Engineer: A phenylalanine sits on one of the strands that form the site on our target, a LytTR family transcriptional regulator from Taibaiella lutea.

The target is: MSNDTTNKSFSRHLENNRELFIKTGVRYEKLDLTNLLFVQTEGKYIALHFKDGKRLLRVSLVNFLKESSHLNLIRIHKGFAINTDYINSYTSQEVTVLDNEIPIGRSYKGNWVNYLNKTNKKNLGR

The starting nanobody, numbered sequentially rather than by an antibody scheme, is: DVQLVESGGGVVQPGGSLRLSCVASGYTSNIFSMGWYRQAPGKEREKVAHIWGSSYTGYADSAKGRFTISRDESKNTVYLQMNSLRPEDTAAYYCRAQDTGRTGSYWGQGTLVTVSS

Folding the sequences together gives this model.
Amino acid sequence: MSNDTTNKSFSRHLENNRELFIKTGVRYEKLDLTNLLFVQTEGKYIALHFKDGKRLLRVSLVNFLKESSHLNLIRIHKGFAINTDYINSYTSQEVTVLDNEIPIGRSYKGNWVNYLNKTNKKNLGR
Amino acid sequence: DVQLVESGGGVVQPGGSLRLSCVASGYTSNIFSMGWYRQAPGKEREKVAHIWGSSYTGYADSAKGRFTISRDESKNTVYLQMNSLRPEDTAAYYCRAQDTGRTGSYWGQGTLVTVSS
Repeated sequence: MSNDTTNKSFSRHLENNRELFIKTGVRYEKLDLTNLLFVQTEGKYIALHFKDGKRLLRVSLVNFLKESSHLNLIRIHKGFAINTDYINSYTSQEVTVLDNEIPIGRSYKGNWVNYLNKTNKKNLGR
Repeated sequence: DVQLVESGGGVVQPGGSLRLSCVASGYTSNIFSMGWYRQAPGKEREKVAHIWGSSYTGYADSAKGRFTISRDESKNTVYLQMNSLRPEDTAAYYCRAQDTGRTGSYWGQGTLVTVSS
């Protein structure tokens, strides 16, 4: 699902930020990040989890989040960042991103609480 | 589809040990998490231990210090090493795998653990 509801006058600033070129052998392939559900660390790689599969990138989670700041990604665990556009439910210990249960890390609870506070103050319906 | 087959259950005395295994087969490339749940007669199924990728584990309070989850990625296998077993650990133990973006979960048929004096 490609959805850019907050960026109607956006094209000067944001037109490239849903896409990432990833090298496969000698060619670069375009990757549409709008279907990205969550990101998981795996050693020196991150795993990008999409609705239809997984992709590995040799980049840190911190650097990936910087390069994809246009997406609604929040880091909720030392090993996970989630796309808030796909949150279905949560508990005090986990967030369900579609049907994927992702742990909330103790050190990252503040990020999660800040998201909830902003969402509650805006009264955004979903 | 993903199929999960548990093994390693049995009858053991209190203080004993068991090692459960769960082998995943089929289309496993999108599994991002595997874990163990248990259900005692007349009780709700409860989480015991989970592993995300190769490095992050989580345990229920009742399992901490006694149980260890681990994964052999070369065999698509997750293990639960259960030490210092107690009668209250008696339950059917189920393997669970989480898959990206679908209905989310696959379950094994379970393996029975009985701890009796």

Analyst: Every structure and outcome here is predicted, and none is measured.

Engineer: Compare each mutant with the best design so far. How does Q98Y, in CDR3, affect affinity?

Analyst: Predicted affinity decreases. The binder's Gln98 hydrogen-bonds to the backbone of target Glu101, and a bulky tyrosine probably cannot reproduce that geometry. The mutant has no reliable placement, so Gln98 stays.

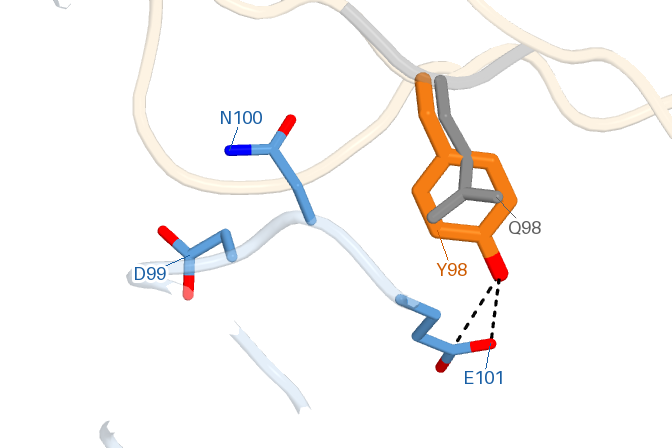
Q98Y, with the old side chain gray, the new one orange, and target Asp99, Asn100 and Glu101 blue. The close-ups each come from a single predicted structure, whose polar contacts are dashed; the text counts only contacts that most of the models share.

Engineer: Would N30E in CDR1 with G53I in CDR2 hurt the binder's grip?

Analyst: Yes, they are predicted to weaken it. Binder Asn30 only grazes target Asp52, Gly53 and Lys54, while binder Gly53 grazes target Gln40. Glutamate might repel the aspartate, or isoleucine might crowd the loop, but the modelled complex is too uncertain to tell.

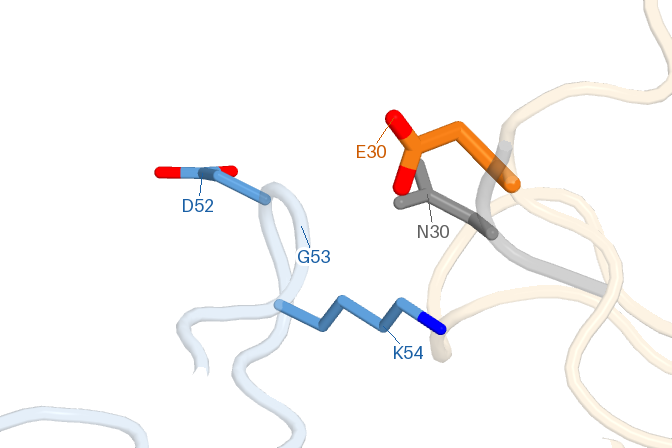
N30E beside target Asp52, Gly53 and Lys54.

Engineer: Is T100A, in CDR3, likely to strengthen binding?

Analyst: Yes, that is the prediction, and it carries forward. Binder Thr100 rests against target Phe38 and His49, hydrogen-bonding to the histidine. Alanine loses that bond but touches both rings, and binder Ser29 gains a backbone hydrogen bond to target Lys54. The smaller side chain may let the loops settle better.

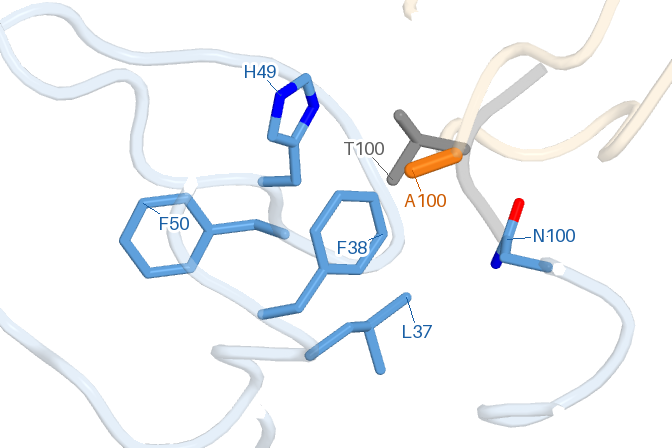
T100A among target Leu37, Phe38, His49, Phe50 and Asn100.

Engineer: Can you tell me whether F32Y in CDR1 with G101D in CDR3 improves or worsens binding?

Analyst: It greatly worsens predicted binding, leaving no dependable arrangement. Binder Phe32 nestles among target Phe38, His49, Asn100 and Ile102, where a hydroxyl may be hard to bury. Aspartate adds charge where binder Gly101 skims target Phe50 and Lys51. Either change could be responsible.

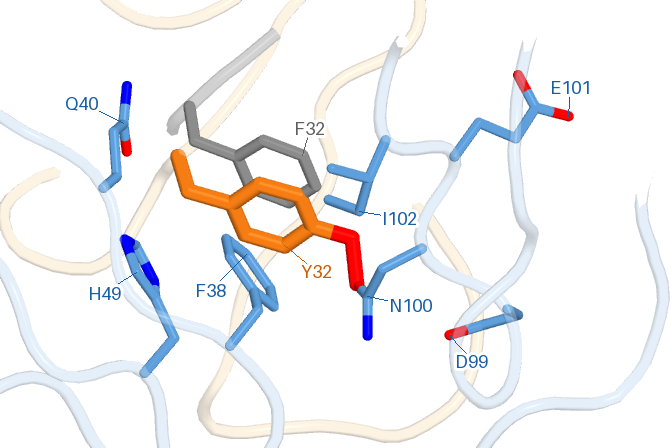
F32Y among target Phe38, His49, Asn100 and Ile102.

Engineer: Evaluate the effect of D99A, in CDR3, on affinity.

Analyst: Computed affinity decreases. Both side chains only brush target Asn100, and binder Gln98 even gains packing against target Glu101. The contacts don't explain the loss.

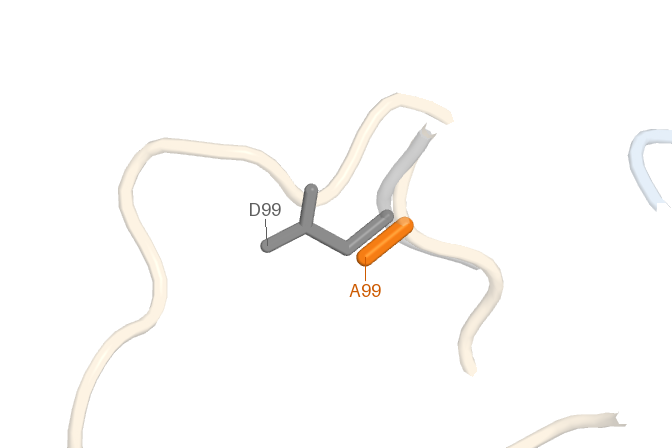
The binder's D99A change, with no target residue near enough to draw.

Engineer: Would W52V in CDR2, together with Q98Y, hurt the grip?

Analyst: Yes, the predicted grip is far weaker. Binder Trp52 lies against target Phe80 and Pro103, and both it and binder Gln98 hydrogen-bond to the backbone of target Glu101. The mutant cannot be placed reliably. Q98Y alone costs less in the starting design, suggesting that losing the ring adds harm.

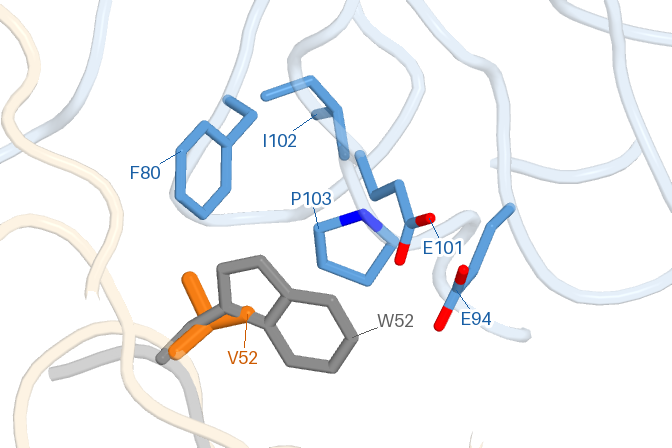
W52V laid onto the earlier design's pose, near target Phe80, Glu101 and Pro103.

Engineer: Is W52Y with Y56L, both in CDR2, likely to strengthen binding?

Analyst: Yes, predicted binding improves, and both changes are kept. Binder Tyr52 loses tryptophan's hydrogen bond but still covers target Phe80 and Pro103, so a smaller ring seems sufficient. Binder position 56 shifts from target His77 to Lys78. Binder Phe32 gains contact with target Phe80, and new backbone hydrogen bonds link binder Phe32 and Ser54 to target Gln40 and Glu42, respectively. Binder Lys47 loses a salt bridge with target Glu101. Neither change can take sole credit.

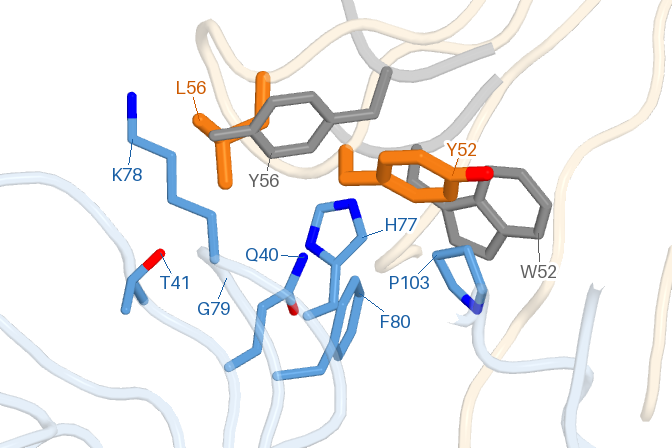
W52Y and Y56L near target His77, Lys78, Phe80 and Pro103.

Engineer: Does L56Y with A100I improve or worsen binding?

Analyst: It sharply worsens modelled binding. Binder Tyr56 extends beyond target Lys78 to His77 and Gly79, and hydrogen-bonds to target Thr41. Binder Ile100 keeps target His49 but trades Phe38 for Lys54. The salt bridge returns, yet binder Phe32 loses target Phe80, and binder Ser54 loses its bonds to target Glu42. The added bulk may displace neighbouring loops.

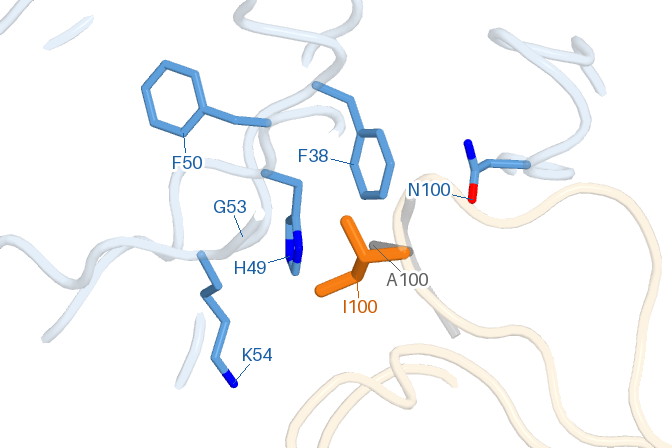
A100I near target Phe38, His49 and Lys54.

Engineer: What does F32L do to affinity?

Analyst: Predicted affinity falls steeply, with no trustworthy complex. Binder Phe32 touches target Phe38, Phe80, Asn100 and Ile102. Leucine is also hydrophobic, so the flat ring itself probably matters between those target phenylalanines.

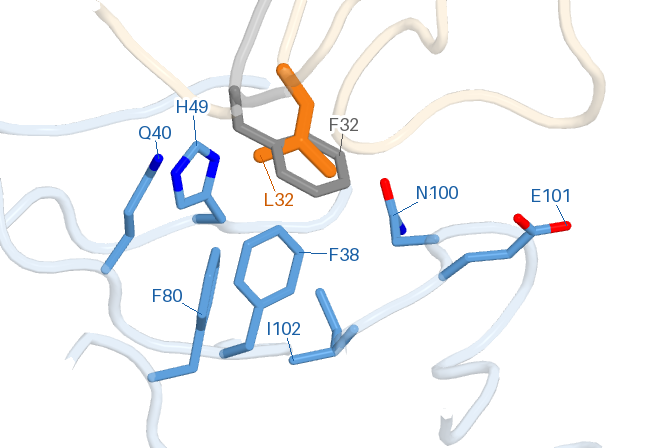
F32L among target Phe38, Phe80, Asn100 and Ile102.

Engineer: Would L56P with A100F hurt the grip?

Analyst: Yes, it is expected to weaken severely, and its placement is uncertain. Proline may distort CDR2 where binder Leu56 meets target Lys78. Phenylalanine may overfill alanine's space against target Phe38 and His49.

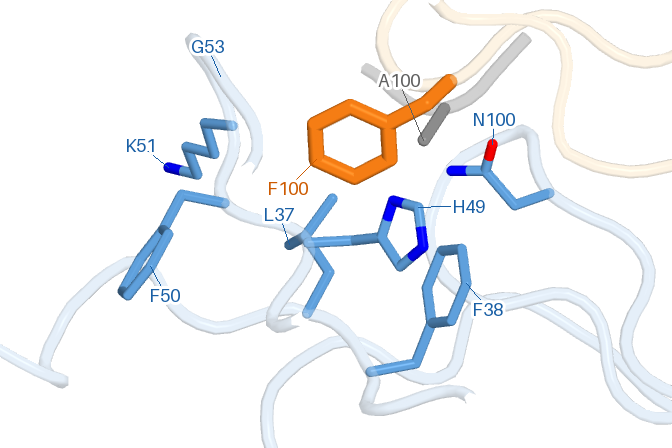
A100F near target Phe38, His49, Phe50 and Asn100.

Engineer: Is F32W with Y52I likely to strengthen binding?

Analyst: No, predicted binding is much weaker, with no convincing fit. Tryptophan may be too large for binder Phe32's niche, while branched isoleucine may cover target Phe80 and Pro103 less well than tyrosine. The effects can't be separated.

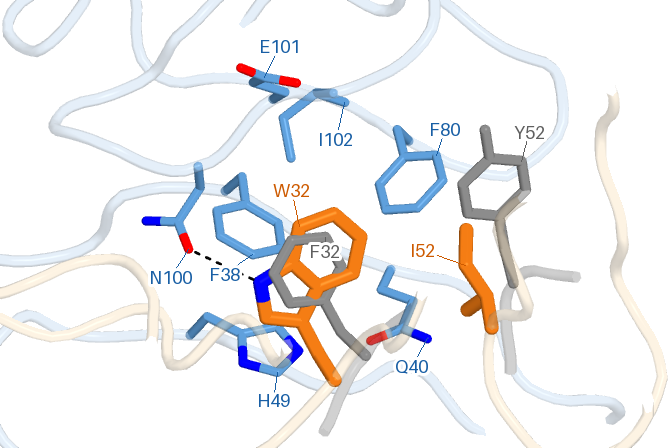
F32W and Y52I near target Phe38, His49, Phe80 and Ile102.

Engineer: Can you tell me whether F32N improves or worsens binding?

Analyst: It worsens computed binding greatly. Small, polar asparagine probably cannot replace the ring against target Phe38, Phe80 and Ile102, though its own contacts are unresolved.

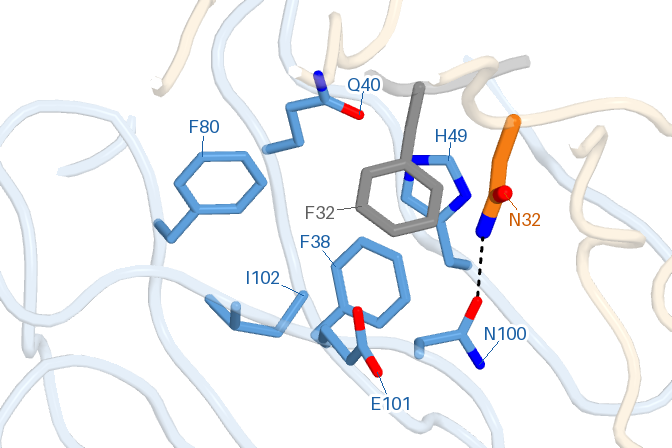
F32N among target Phe38, Gln40, Phe80 and Ile102.

Engineer: Evaluate the effect of Y52I with A100S on affinity.

Analyst: Predicted affinity drops heavily, and no clear binding mode emerges. The binder again loses its ring against target Phe80 and Pro103, while serine brings polarity where alanine meets target Phe38 and His49. Both could contribute.

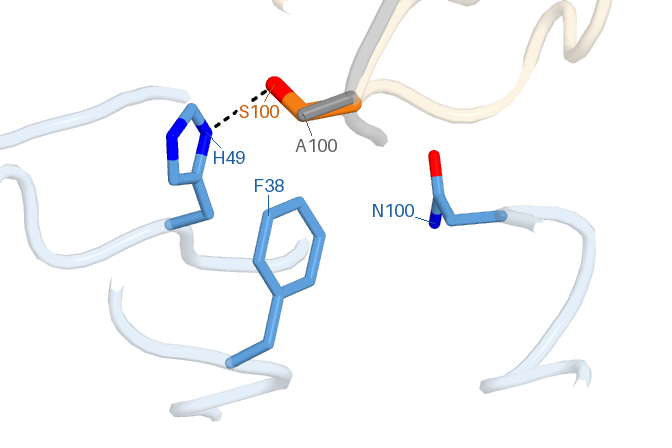
A100S beside target Phe38, His49 and Asn100.

Engineer: Would L56T with G101T hurt the grip?

Analyst: No, the predicted grip improves, and both carry forward. Binder Gly101 only skims target Leu37, Lys51 and Asn100, whereas threonine sits against target Asp52 and Gly53. Binder Thr56 exchanges leucine's packing for light contact with target His77 and Lys78. Binder Phe32 gains target His49, and binder Ser54 loses a hydrogen bond to target Glu42. The new loop packing may outweigh the losses, but neither change is isolated.

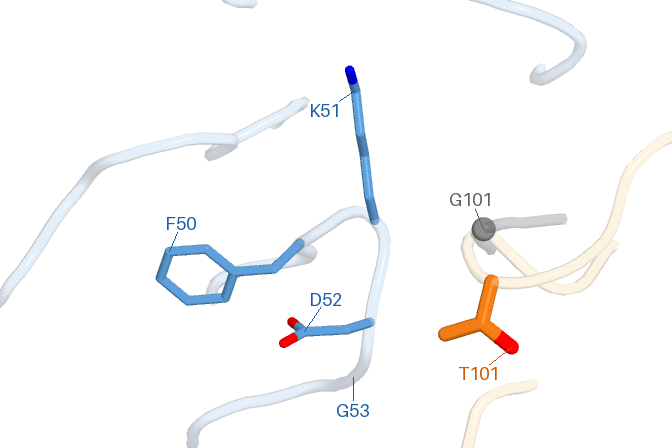
G101T beside target Phe50, Lys51, Asp52 and Gly53.

Engineer: Is Y52Q with Q98E likely to strengthen binding?

Analyst: No, it is predicted to weaken binding greatly. Glutamine removes the ring facing target Phe80 and Pro103, and binder Glu98 puts negative charge where glutamine bonds to target Glu101. Lost packing and repulsion are plausible, but there is no reliable structure to confirm either.

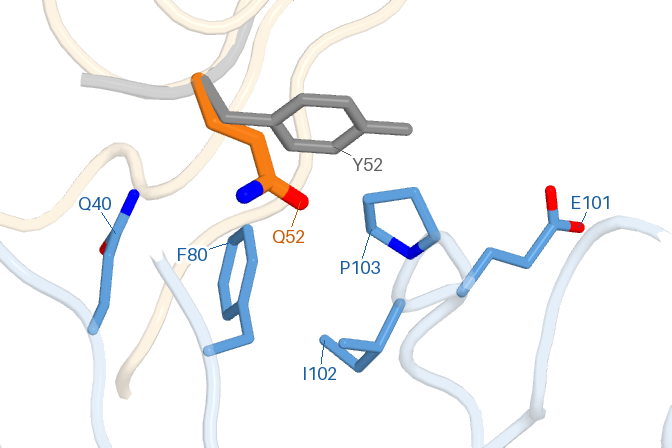
Y52Q laid onto the earlier design's pose, near target Phe80, Glu101 and Pro103.

Engineer: Which design comes out best overall?

Analyst: The one carrying W52Y, Y56T, T100A and G101T. It is predicted to bind far better than the start, with a confidently modelled interface.

Its sequence is: DVQLVESGGGVVQPGGSLRLSCVASGYTSNIFSMGWYRQAPGKEREKVAHIYGSSTTGYADSAKGRFTISRDESKNTVYLQMNSLRPEDTAAYYCRAQDATRTGSYWGQGTLVTVSS

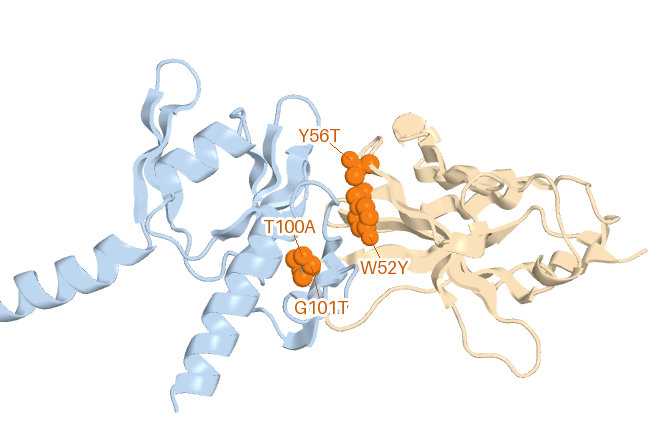
The whole final complex, with the target pale blue, the binder pale orange and side chains that differ from the start as orange spheres.

Engineer: What does this target want from a binder?

Analyst: The predictions favor two aromatic rings against its strands. One is phenylalanine at binder position 32, among target Phe38, His49, Phe80, Asn100 and Ile102. The other is tyrosine, or tryptophan in earlier designs, at binder position 52, over target Phe80 and Pro103.

They also favor a small alanine at binder position 100, against target Phe38 and His49, and glutamine at 98 for the backbone of target Glu101. Threonines at binder positions 56 and 101 are favored as a pair. Positive side chains meet the acidic patch, with framework Lys47 bridging to target Glu94 and Glu101, and binder Arg96 to the latter, though no mutant tests them.

The predictions argue against replacing the binder's Phe32, Gln98 or Asp99. They also discourage nonaromatic residues at 52 and bulky or polar ones at 100, although that evidence comes mostly from paired changes.